Biochemist: Which surface of the target does this antibody Fv cover?

Structural biologist: A patch made mostly of loops, with a few strand residues, on a domain of the cation-independent mannose-6-phosphate receptor (UniProt P08169). All structures and binding outcomes here are computed, not measured.

Biochemist: The target sequence is: LLCGVSDGKQRFDLSALARHSELEQNWEAVDGSQREAEKKHFFINICHRVLQTGQARGCPEDAAVCAVDKNGSKNLGRFISSPTREKGNIQLSYSDGDECGGGQKIITNITLMCKPGDLESAPVLTTSRADGCFYEFEWRTAAACVL

The starting Fv is: VH: QVQLVQSGAEVKKPGASVKVSCKAFGYTFTDYYLHWVRQAPGQGLEWVGWINPNSGGTNYAQKFKGRVTMTRDTSISTAYMELSRLRSDDTAVYYCARDEGYSYGFFDYWGQGTMVTVSS VL: DIQMTQSPSSVSASVGDRVTIACRASQSISSYLNWYQQRPGKAPQLLIYAASSLQSGVPSRFSGSGSGTDFTLTINSLQPEDFATYYCQQSYRIPWTFGGGTKLEIK

Here is the predicted structure of the unmutated complex.
Amino acid sequence: LLCGVSDGKQRFDLSALARHSELEQNWEAVDGSQREAEKKHFFINICHRVLQTGQARGCPEDAAVCAVDKNGSKNLGRFISSPTREKGNIQLSYSDGDECGGGQKIITNITLMCKPGDLESAPVLTTSRADGCFYEFEWRTAAACVL
Amino acid sequence: QVQLVQSGAEVKKPGASVKVSCKAFGYTFTDYYLHWVRQAPGQGLEWVGWINPNSGGTNYAQKFKGRVTMTRDTSISTAYMELSRLRSDDTAVYYCARDEGYSYGFFDYWGQGTMVTVSS
Amino acid sequence: DIQMTQSPSSVSASVGDRVTIACRASQSISSYLNWYQQRPGKAPQLLIYAASSLQSGVPSRFSGSGSGTDFTLTINSLQPEDFATYYCQQSYRIPWTFGGGTKLEIK
């Protein structure tokens, strides 16, 4: 598995976004459309499983994206595929998450878009499918810029 | 009714070690992280670190690494913080605090505090 | 480390007054900001978590607002029991850090 993508002359490397150490924290997003008691919090890592520290303790061991709410945590997808190019952006697709009905397993896509000079941004939830089987995040970051 | 009860005050000389205990009541001890936070006399609050009582896993603030050890005994619902090579600037009240934190980190219950005085 | 700067460091006020306390983070902490009250000789007690969520049992005269780097605790119509020291605290990134505190004194 690679934490980058190349399409001939251009190369991209997402490794700056990876979190490996308990001194670091996972990337986070919140679904603010939920009632307060049912708010979902998303813990996200790049090219790595989520760190099981503090606010993300109890996340499934192999999750690369984990949703946490009052009722527990769910695996929203594993890092088992390399990033790809999609219409000038980078897509990271995390698959083989928890079962979500009908024999399906949860998939999460992250679209990373170049934003020069900004490594402190955060992913933003853009889609949460009603059946709970599919999530999308968008992320404007310098890490998505050509090397 | 959630309660955290800490061991009594300690007076130590520089270079010694201290071990403070925090016994939990009224909840499932292994379901919540416990943190240690200290406060020097007349000063603000300083985070020392946490322990996950279920796994025993810990995280320490960098300034305490190498001098602090956090442990627990799940059979008696008790957490411990040991601080070694004590200096006069370690004089403080040491609190344990429960982290509700499956989604946010915040301290919903605190122990009563343990005064540790380090003097020659 | 994320520095938390509180202002003012102290304030003198009367029962019935409205008081605001500011807390600024040295970098964005989203809404991972908590407020605590500490009375002399006592452990801190949680007032506000997640920037604006009121802890159970805390009177409604307390409110929190803000996100990112700038946060405010507001106390409407001060009561005698509100004279204490107030701390903000970020839980976004370790080490978790507190503001320097704001001592609220009776005028």
């Amino acid at each position: 598995l690679l934490c980058g993508v190349s399409d001939g002359k251009q190369r991209f490397d997402l490794s700056a976004l990876a979190r490996h150490s308990e001194l670091e924290q996972n990337w986070e997003a919140v679904d603010g459309s939920q009632r307060e008691a049912e708010k979902k919090h998303f813990f996200i890592n790049i090219c790595h499983r989520v760190l099981q520290t503090g606010q993300a303790r109890g996340c499934p061991e192999d999750a690369a994206v984990c949703a946490v709410d009052k009722n527990g945590s769910k695996n929203l997808g594993r890092f088992i595929s390399s990033p790809t190019r999609e219409k000038g952006n980078i897509q990271l697709s995390y698959s083989d998450g928890d079962e979500c009905g009908g024999g399906q397993k949860i998939i999460t896509n992250i679209t990373l878009m170049c934003k020069p000079g900004d490594l402190e941004s955060a992913p933003v939830l853009t889609t949460s499918r009603a059946d709970g089987c599919f999530y999308e995040f968008e992320w404007r970051t310098a890490a998505a810029c050509v090397l | 009714q959630v309660q955290l009860v800490q061991s009594g005050a300690e007076v130590k000389k520089p270079g010694a070690s201290v071990k403070v205990s925090c016994k939990a009541f009224g909840y499932t001890f292994t379901d919540y992280y416990l943190h240690w936070v200290r406060q020097a006399p007349g000063q603000g609050l300083e985070w020392v670190g946490w322990i996950n009582p279920n796994s025993g896993g810990t995280n320490y603030a960098q300034k305490f690494k190498g001098r602090v050890t956090m442990t627990r005994d799940t059979s008696i619902s008790t957490a411990y913080m040991e601080l070694s090579r004590l200096r006069s600037d370690d004089t403080a009240v040491y609190y344990c605090a429960r982290d509700e934190g499956y989604s946010y980190g915040f301290f919903d219950y605190w122990g009563q505090g343990t005064m540790v005085t380090v003097s020659s | 480390d994320i520095q938390m700067t509180q202002s003012p460091s102290s304030v003198s006020a009367s029962v019935g007054d409205r008081v605001t306390i500011a807390c600024r983070a040295s970098q964005s902490i989203s809404s991972y900001l908590n407020w605590y009250q500490q009375r002399p000789g006592k452990a801190p007690q949680l007032l506000i978590y997640a920037a604006s969520s009121l802890q159970s049992g805390v009177p409604s005269r307390f409110s929190g607002s803000g996100s990112g780097t700038d946060f405010t605790l507001t106390i409407n119509s001060l009561q005698p029991e509100d004279f204490a020291t107030y701390y903000c605290q970020q839980s976004y990134r370790i080490p978790w850090t507190f503001g320097g505190g704001t001592k609220l004194e009776i005028k």

Numbering runs sequentially along each chain. H: and L: mark the binder's heavy and light chains; target residues have no prefix.

Step 1 is H:S103H + L:I94W. The start has no reliable pose, so its contacts are unknown. Can this variant out-bind it?

Structural biologist: No, it ties, predicted to be equally poor, with no dependable contacts to interpret.

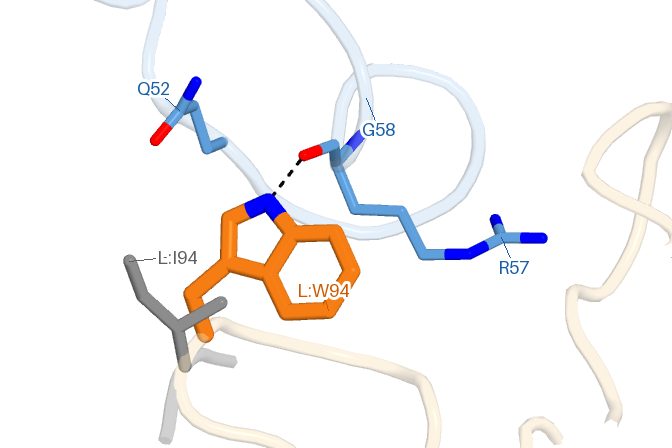
L:I94W near Gln52, Arg57 and Gly58, with the old binder overlaid on the new pose, old side chain gray, new orange and target blue. These views use one predicted model apiece and draw its polar contacts as dashes; the text goes by what most predictions agree on, which may be fewer bonds.

Biochemist: Step 2 exchanges aromatics, H:Y104W + L:W96Y. Is this a better binder than the start?

Structural biologist: No, they're predicted to be on par. Resizing these rings leaves the placement unresolved.

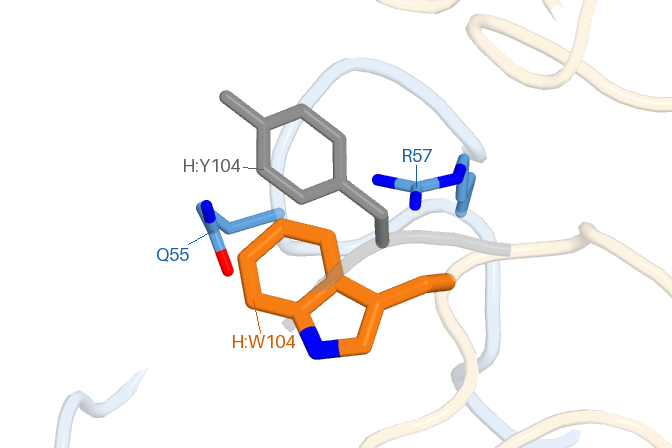
Overlay of H:Y104W near Gln55 and Arg57.

Biochemist: Would switching to step 3, L:S30Y + L:W96Y, improve our hit?

Structural biologist: No, it's a lateral move in the predictions. These light-chain tyrosines bring no settled pose either.

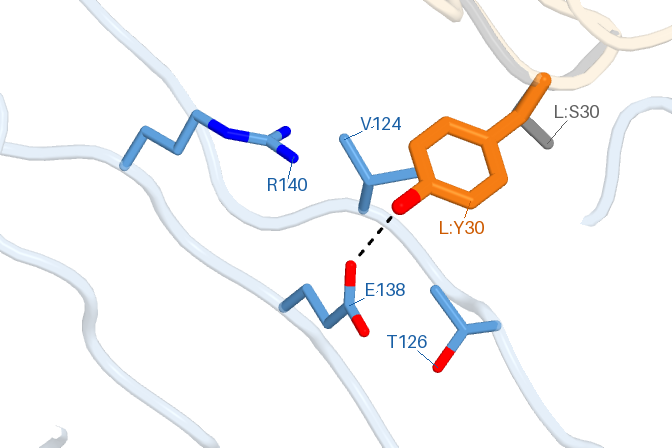
Overlay of L:S30Y near Val124, Thr126, Glu138 and Arg140.

Biochemist: Can step 4, H:Y33W + L:W96Y, out-bind the start?

Structural biologist: No, another predicted tie. With a larger ring in CDR-H1 the pose stays uncertain, and the start remains the running best.

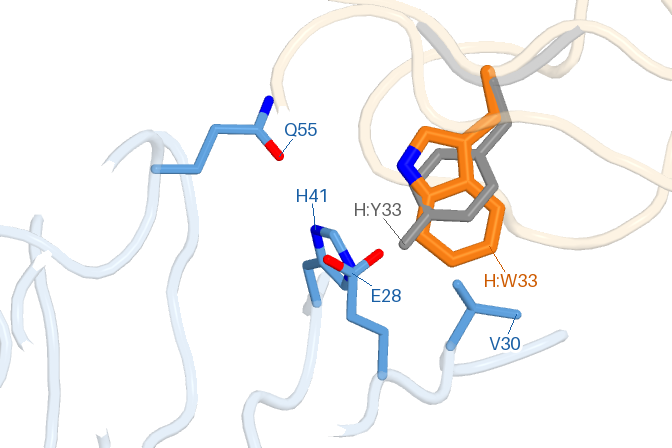
Overlay of H:Y33W near Glu28, Val30, His41 and Gln55.

Biochemist: Step 5 is H:G101P + L:W96Y, in CDR-H3 and CDR-L3. Is it a better binder?

Structural biologist: Yes, it's predicted to be far better and becomes the running best. H:Pro101 rests against Lys70 and Gly72, while L:Tyr96 packs against and hydrogen-bonds to Arg57. Since L:W96Y brings no gain in earlier pairings, proline may help by stiffening CDR-H3, though neither change appears alone.

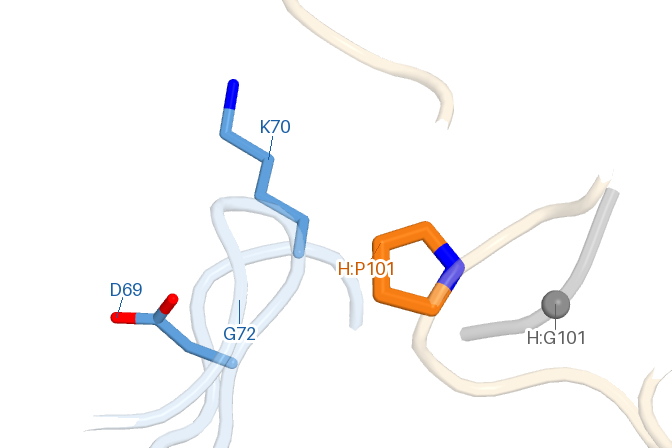
Overlay of H:G101P near Asp69, Lys70 and Gly72.

Biochemist: Step 6 is H:D31L + H:G105Q + L:Y92L. H:Asp31 grazes Lys70 and Asn71, H:Gly105 grazes Arg57, and L:Tyr92 covers Thr53 and Gly54, hydrogen-bonding to the Glu22 and Gly54 backbones. Would switching improve things?

Structural biologist: No, predicted binding is about level, so the running best stays. The pose differs, however: H:Gln105 hydrogen-bonds to Arg140 and the Cys114 backbone, and L:Leu92 brushes Pro116 and Val146. The tie therefore says little about leucine's fit at the previous site.

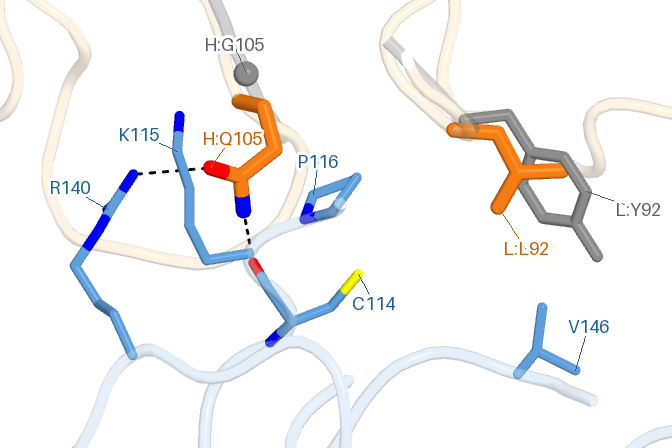
Overlay of L:Y92L + H:G105Q near Cys114, Pro116, Arg140 and Val146.

Biochemist: Step 7 is H:P101G + H:Y102W + H:F106Y. H:Pro101 meets Lys70 and Gly72, H:Tyr102 lies against Val68, Asp69 and Lys70, and H:Phe106 has no lasting contact. Can this out-bind the running best?

Structural biologist: No, it's predicted to fall far short, without a defined pose. Glycine may loosen the loop, or the larger rings may fit badly.

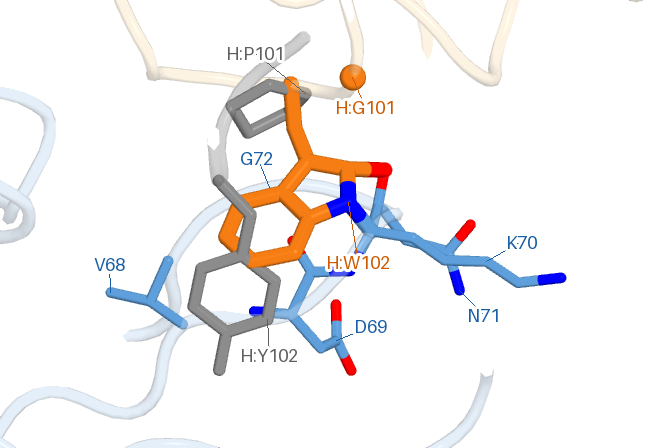
Overlay of H:Y102W + H:P101G near Val68, Asp69, Lys70 and Gly72.

Biochemist: Step 8, H:P101K + L:Y32L + L:Y92H, replaces that proline and two tyrosines lying against Gly54; L:Tyr32 also hydrogen-bonds to the Gln55 backbone. Is this version better?

Structural biologist: No, it's a far poorer binder in the predictions, with no reliable placement. Losing tyrosine packing could hurt, as could putting a positive charge near Lys70.

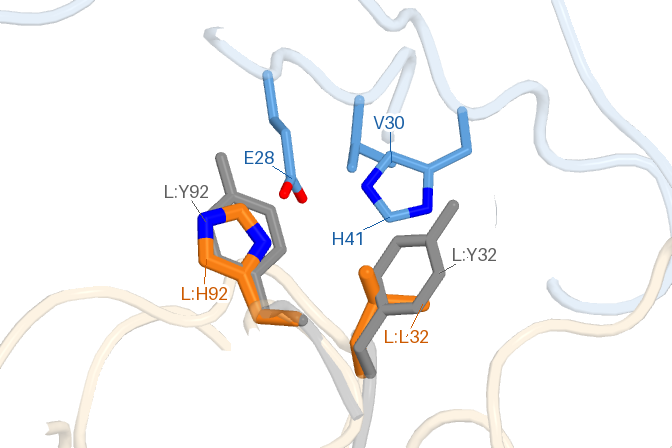
Overlay of L:Y92H + L:Y32L near Glu28, Val30 and His41.

Biochemist: Step 9, H:P101G + L:I94W, removes the proline beside Lys70 and enlarges a residue that skims Arg57. Would that improve our hit?

Structural biologist: No, it's a large predicted setback, and the pose is again uncertain. Sharing H:P101G with step 7 suggests that flexibility here is costly, although tryptophan may contribute.

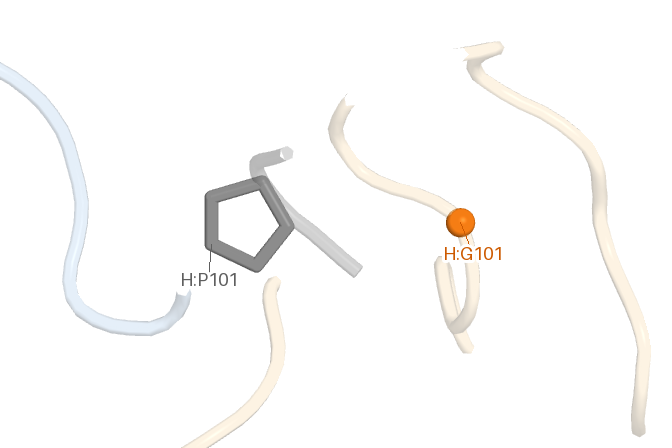
Overlay of H:P101G, with no target residue close enough to draw.

Biochemist: Step 10 is H:G57R + H:D99E + H:P101W + H:S103D + L:S30R. H:Asp99 salt-bridges Arg57, the H:Ser103 backbone hydrogen-bonds to it, and H:Pro101 meets Lys70 and Gly72. The others lack regular partners. Can this out-bind the running best?

Structural biologist: Yes, by a wide predicted margin, and all five carry forward. H:Arg57 salt-bridges Asp98, H:Glu99 keeps the bridge to target Arg57, and H:Trp101 packs against Arg57 and Gly58, its backbone bonding to Arg57. H:Asp103 and L:Arg30 make only glancing contact, while H:Tyr102 trades Val68 packing for a His41 hydrogen bond. The broad indole and added charge pair plausibly help, but credit cannot be separated.

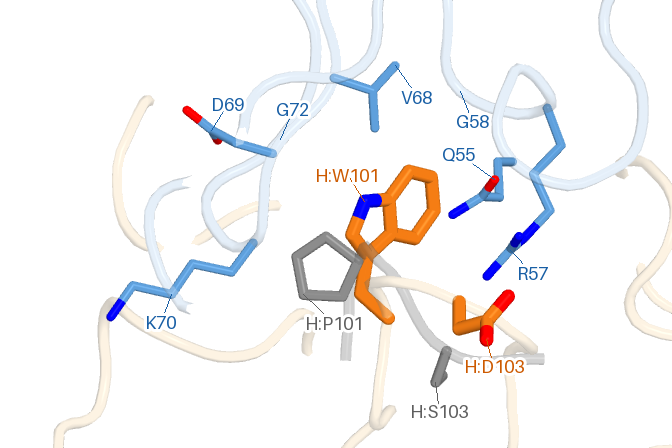
H:P101W + H:S103D near Gln55, Arg57, Gly58 and Lys70.

Biochemist: Step 11 is H:D31Y + H:W101Y + L:R30L + L:Y96D. H:Trp101 and L:Tyr96 hold Arg57, H:Asp31 grazes Lys70 and Asn71, and L:Arg30 grazes Gln25. Is this version better?

Structural biologist: No, they're modelled as on par, so nothing is kept. Both new tyrosines lean on Lys70, L:Asp96 salt-bridges Arg57, and L:Leu30 brushes Gln25. H:Tyr102 loses its His41 bond, so gains and losses may cancel.

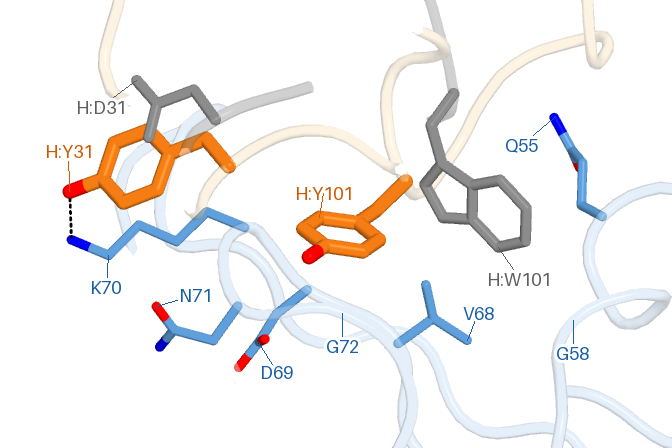
H:W101Y + H:D31Y near Gly58, Lys70, Asn71 and Gly72.

Biochemist: Step 12, H:D103S + L:R30S + L:Y92I, reverts two residues in light contact with Gln55, Arg57 or Gln25, and replaces the tyrosine over Thr53 and Gly54. Would switching help?

Structural biologist: No, it's a large predicted setback with no trustworthy pose. Branched isoleucine lacks tyrosine's flat face and hydroxyl, a plausible cause, though the reversions may matter too.

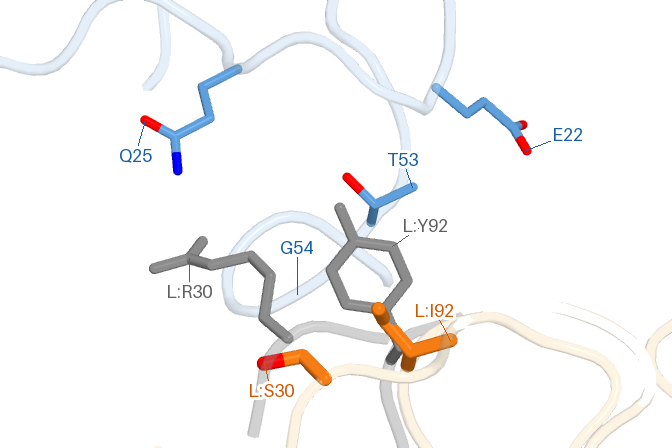
L:Y92I + L:R30S near Glu22, Gln25, Thr53 and Gly54.

Biochemist: Step 13 is H:R57G + H:N59R + H:K65Q + H:E100P + H:D103T. H:Arg57 bridges to Asp98, H:Asp103 skims Gln55 and Arg57, and the rest make no consistent contact. Can it out-bind the running best?

Structural biologist: Yes, slightly, according to the predictions, and it takes over. The Asp98 bridge goes, but H:Arg59 hydrogen-bonds to the Gly58 and Cys59 backbones, and the H:Thr103 backbone bonds to Gln55 and Arg57. H:Trp101 loses its Arg57 bond, and H:Tyr102 shifts from Asp69 and Lys70 to Gln55. Such trading may explain the small gain.

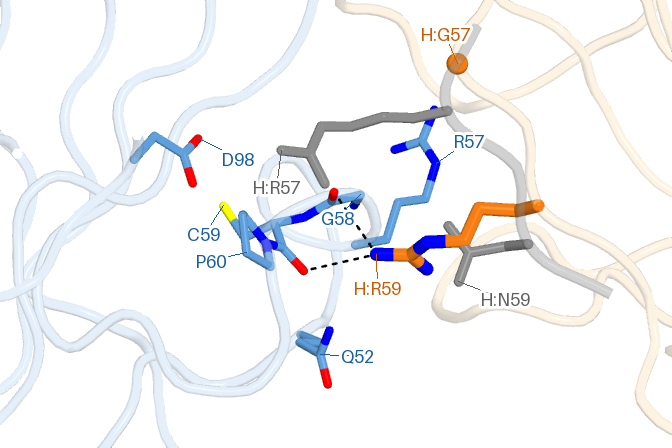
H:N59R + H:R57G near Gly58, Cys59, Pro60 and Asp98.

Biochemist: Step 14 is H:L34M + H:T103S + L:R24Q + L:S28Y + L:A50K. Of these, only H:Thr103, bonding to Gln55 and Arg57, and L:Ser28, brushing Leu23, consistently reach the target. Is this a better binder?

Structural biologist: Yes, it's predicted to be far better, and all five are kept. L:Tyr28 packs against Leu23, H:Ser103 retains the backbone bonds, and H:Asn52 and H:Asn54 move their hydrogen bonds from Asn71 to the Lys70 backbone. Covering hydrophobic Leu23 may help; the other three changes still lack contacts but could act indirectly.

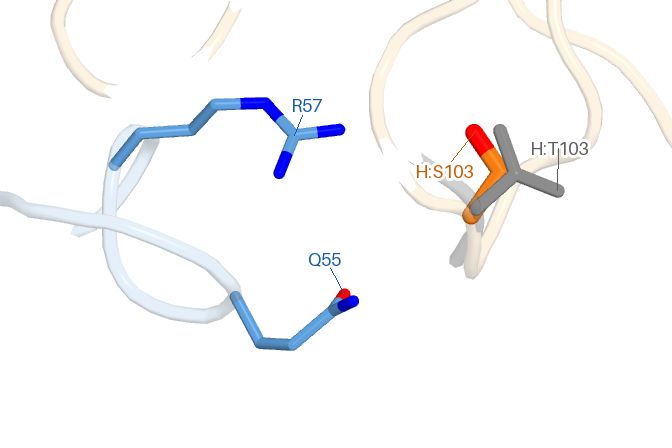
H:T103S near Gln55 and Arg57.

Biochemist: Step 15, H:M34L + H:Q65K + L:K50T, changes CDR-H1, framework and CDR-L2 residues without stable target contacts. Would it improve our hit?

Structural biologist: No, it's a large predicted setback. The replacements make no stable contacts either, so direct interactions don't explain it. H:Asn52 and H:Asn54 lose their Asn71 packing and bond to that residue instead, hinting at an indirect effect on CDR-H2.

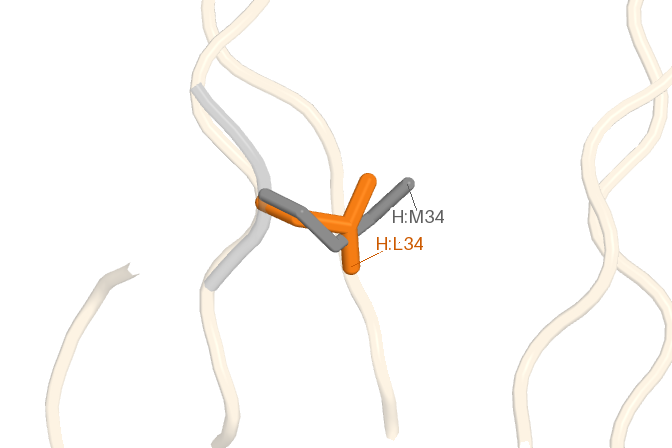
H:M34L, with no target residue close enough to draw.

Biochemist: Step 16 is H:Y102L + H:S103Q. H:Tyr102 hydrogen-bonds to His41 and nestles among His41, Phe43, Gln55 and Val68; H:Ser103 makes backbone bonds to Gln55 and Arg57. Can this out-bind the running best?

Structural biologist: No, it's predicted to fall far short. H:Leu102 keeps some packing and gains a backbone bond to Gln55, but loses Phe43 and the His41 bond. H:Gln103 only grazes its partners, and CDR-H2 shifts as in step 15. The site probably prefers a hydroxyl-bearing ring with a small neighbor.

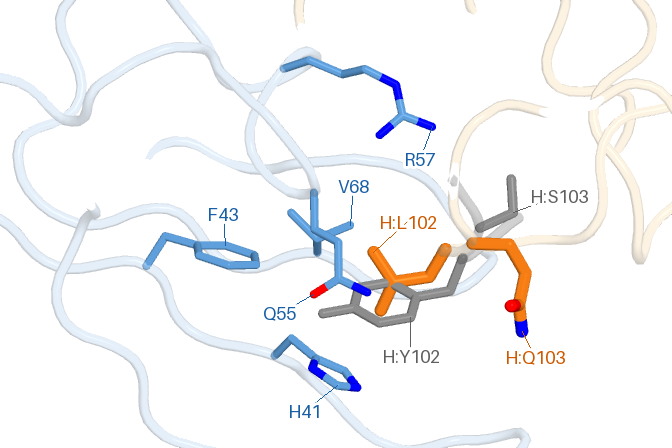
H:Y102L + H:S103Q near His41, Phe43, Gln55, Arg57 and Val68.

Biochemist: Step 17 is H:Y109S + L:Y92W + L:R93K. H:Tyr109 has no regular partner, L:Tyr92 engages Glu22, Thr53 and Gly54, and L:Arg93 salt-bridges Glu22 and touches Thr53. Is this version better?

Structural biologist: No, they're predicted to be on par, and the running best stands. L:Trp92 loses the Glu22 hydrogen bond but keeps the packing and Gly54 backbone bond, while L:Lys93 preserves the salt bridge. A ring and a positive charge seem sufficient here.

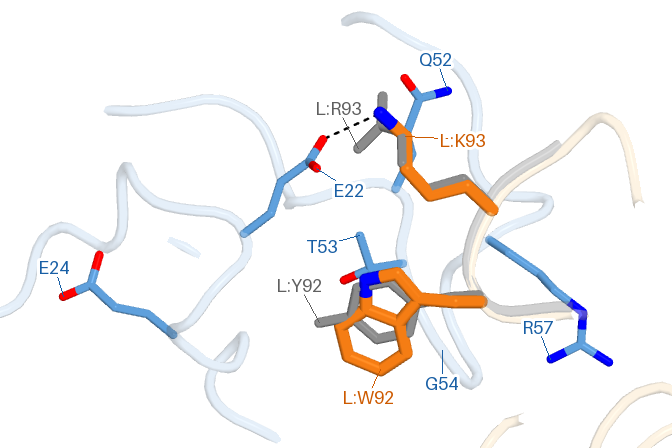
L:Y92W + L:R93K near Glu22, Thr53 and Gly54.

Biochemist: Which design is best overall?

Structural biologist: That of step 14, with a confidently modelled interface and predicted binding far better than the start's. Its sequence is: VH: QVQLVQSGAEVKKPGASVKVSCKAFGYTFTDYYMHWVRQAPGQGLEWVGWINPNSGGTRYAQKFQGRVTMTRDTSISTAYMELSRLRSDDTAVYYCAREPWYSYGFFDYWGQGTMVTVSS VL: DIQMTQSPSSVSASVGDRVTIACQASQYIRSYLNWYQQRPGKAPQLLIYKASSLQSGVPSRFSGSGSGTDFTLTINSLQPEDFATYYCQQSYRIPYTFGGGTKLEIK

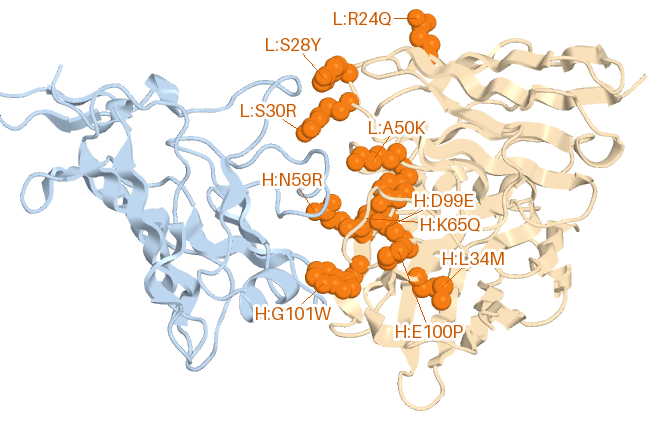
The final complex, target pale blue and binder pale orange, with side chains that differ from the start as orange spheres.

Biochemist: What does this target want from a binder?

Structural biologist: The predictions favor surrounding Arg57 with an acid at H:99, tyrosine at L:96 and the backbone of a small residue at H:103. They favor aromatics at L:32 and L:92 over the Gly54 loop, H:Tyr102 against His41 and Phe43, L:Tyr28 on Leu23, and a ring at H:101. Polar partners complete the interface: a positive charge at L:93 for Glu22, H:Arg59 for exposed backbone, and H:Asp31, H:Asn52 and H:Asn54 around Lys70.

Because the changes come in groups, individual preferences remain inferences. The predictions disfavor designs with glycine or lysine at H:101, leucine at H:102 or L:32, or isoleucine or histidine at L:92. They also caution against replacing H:Met34, H:Gln65 and L:Lys50 together, even though none steadily touches the target.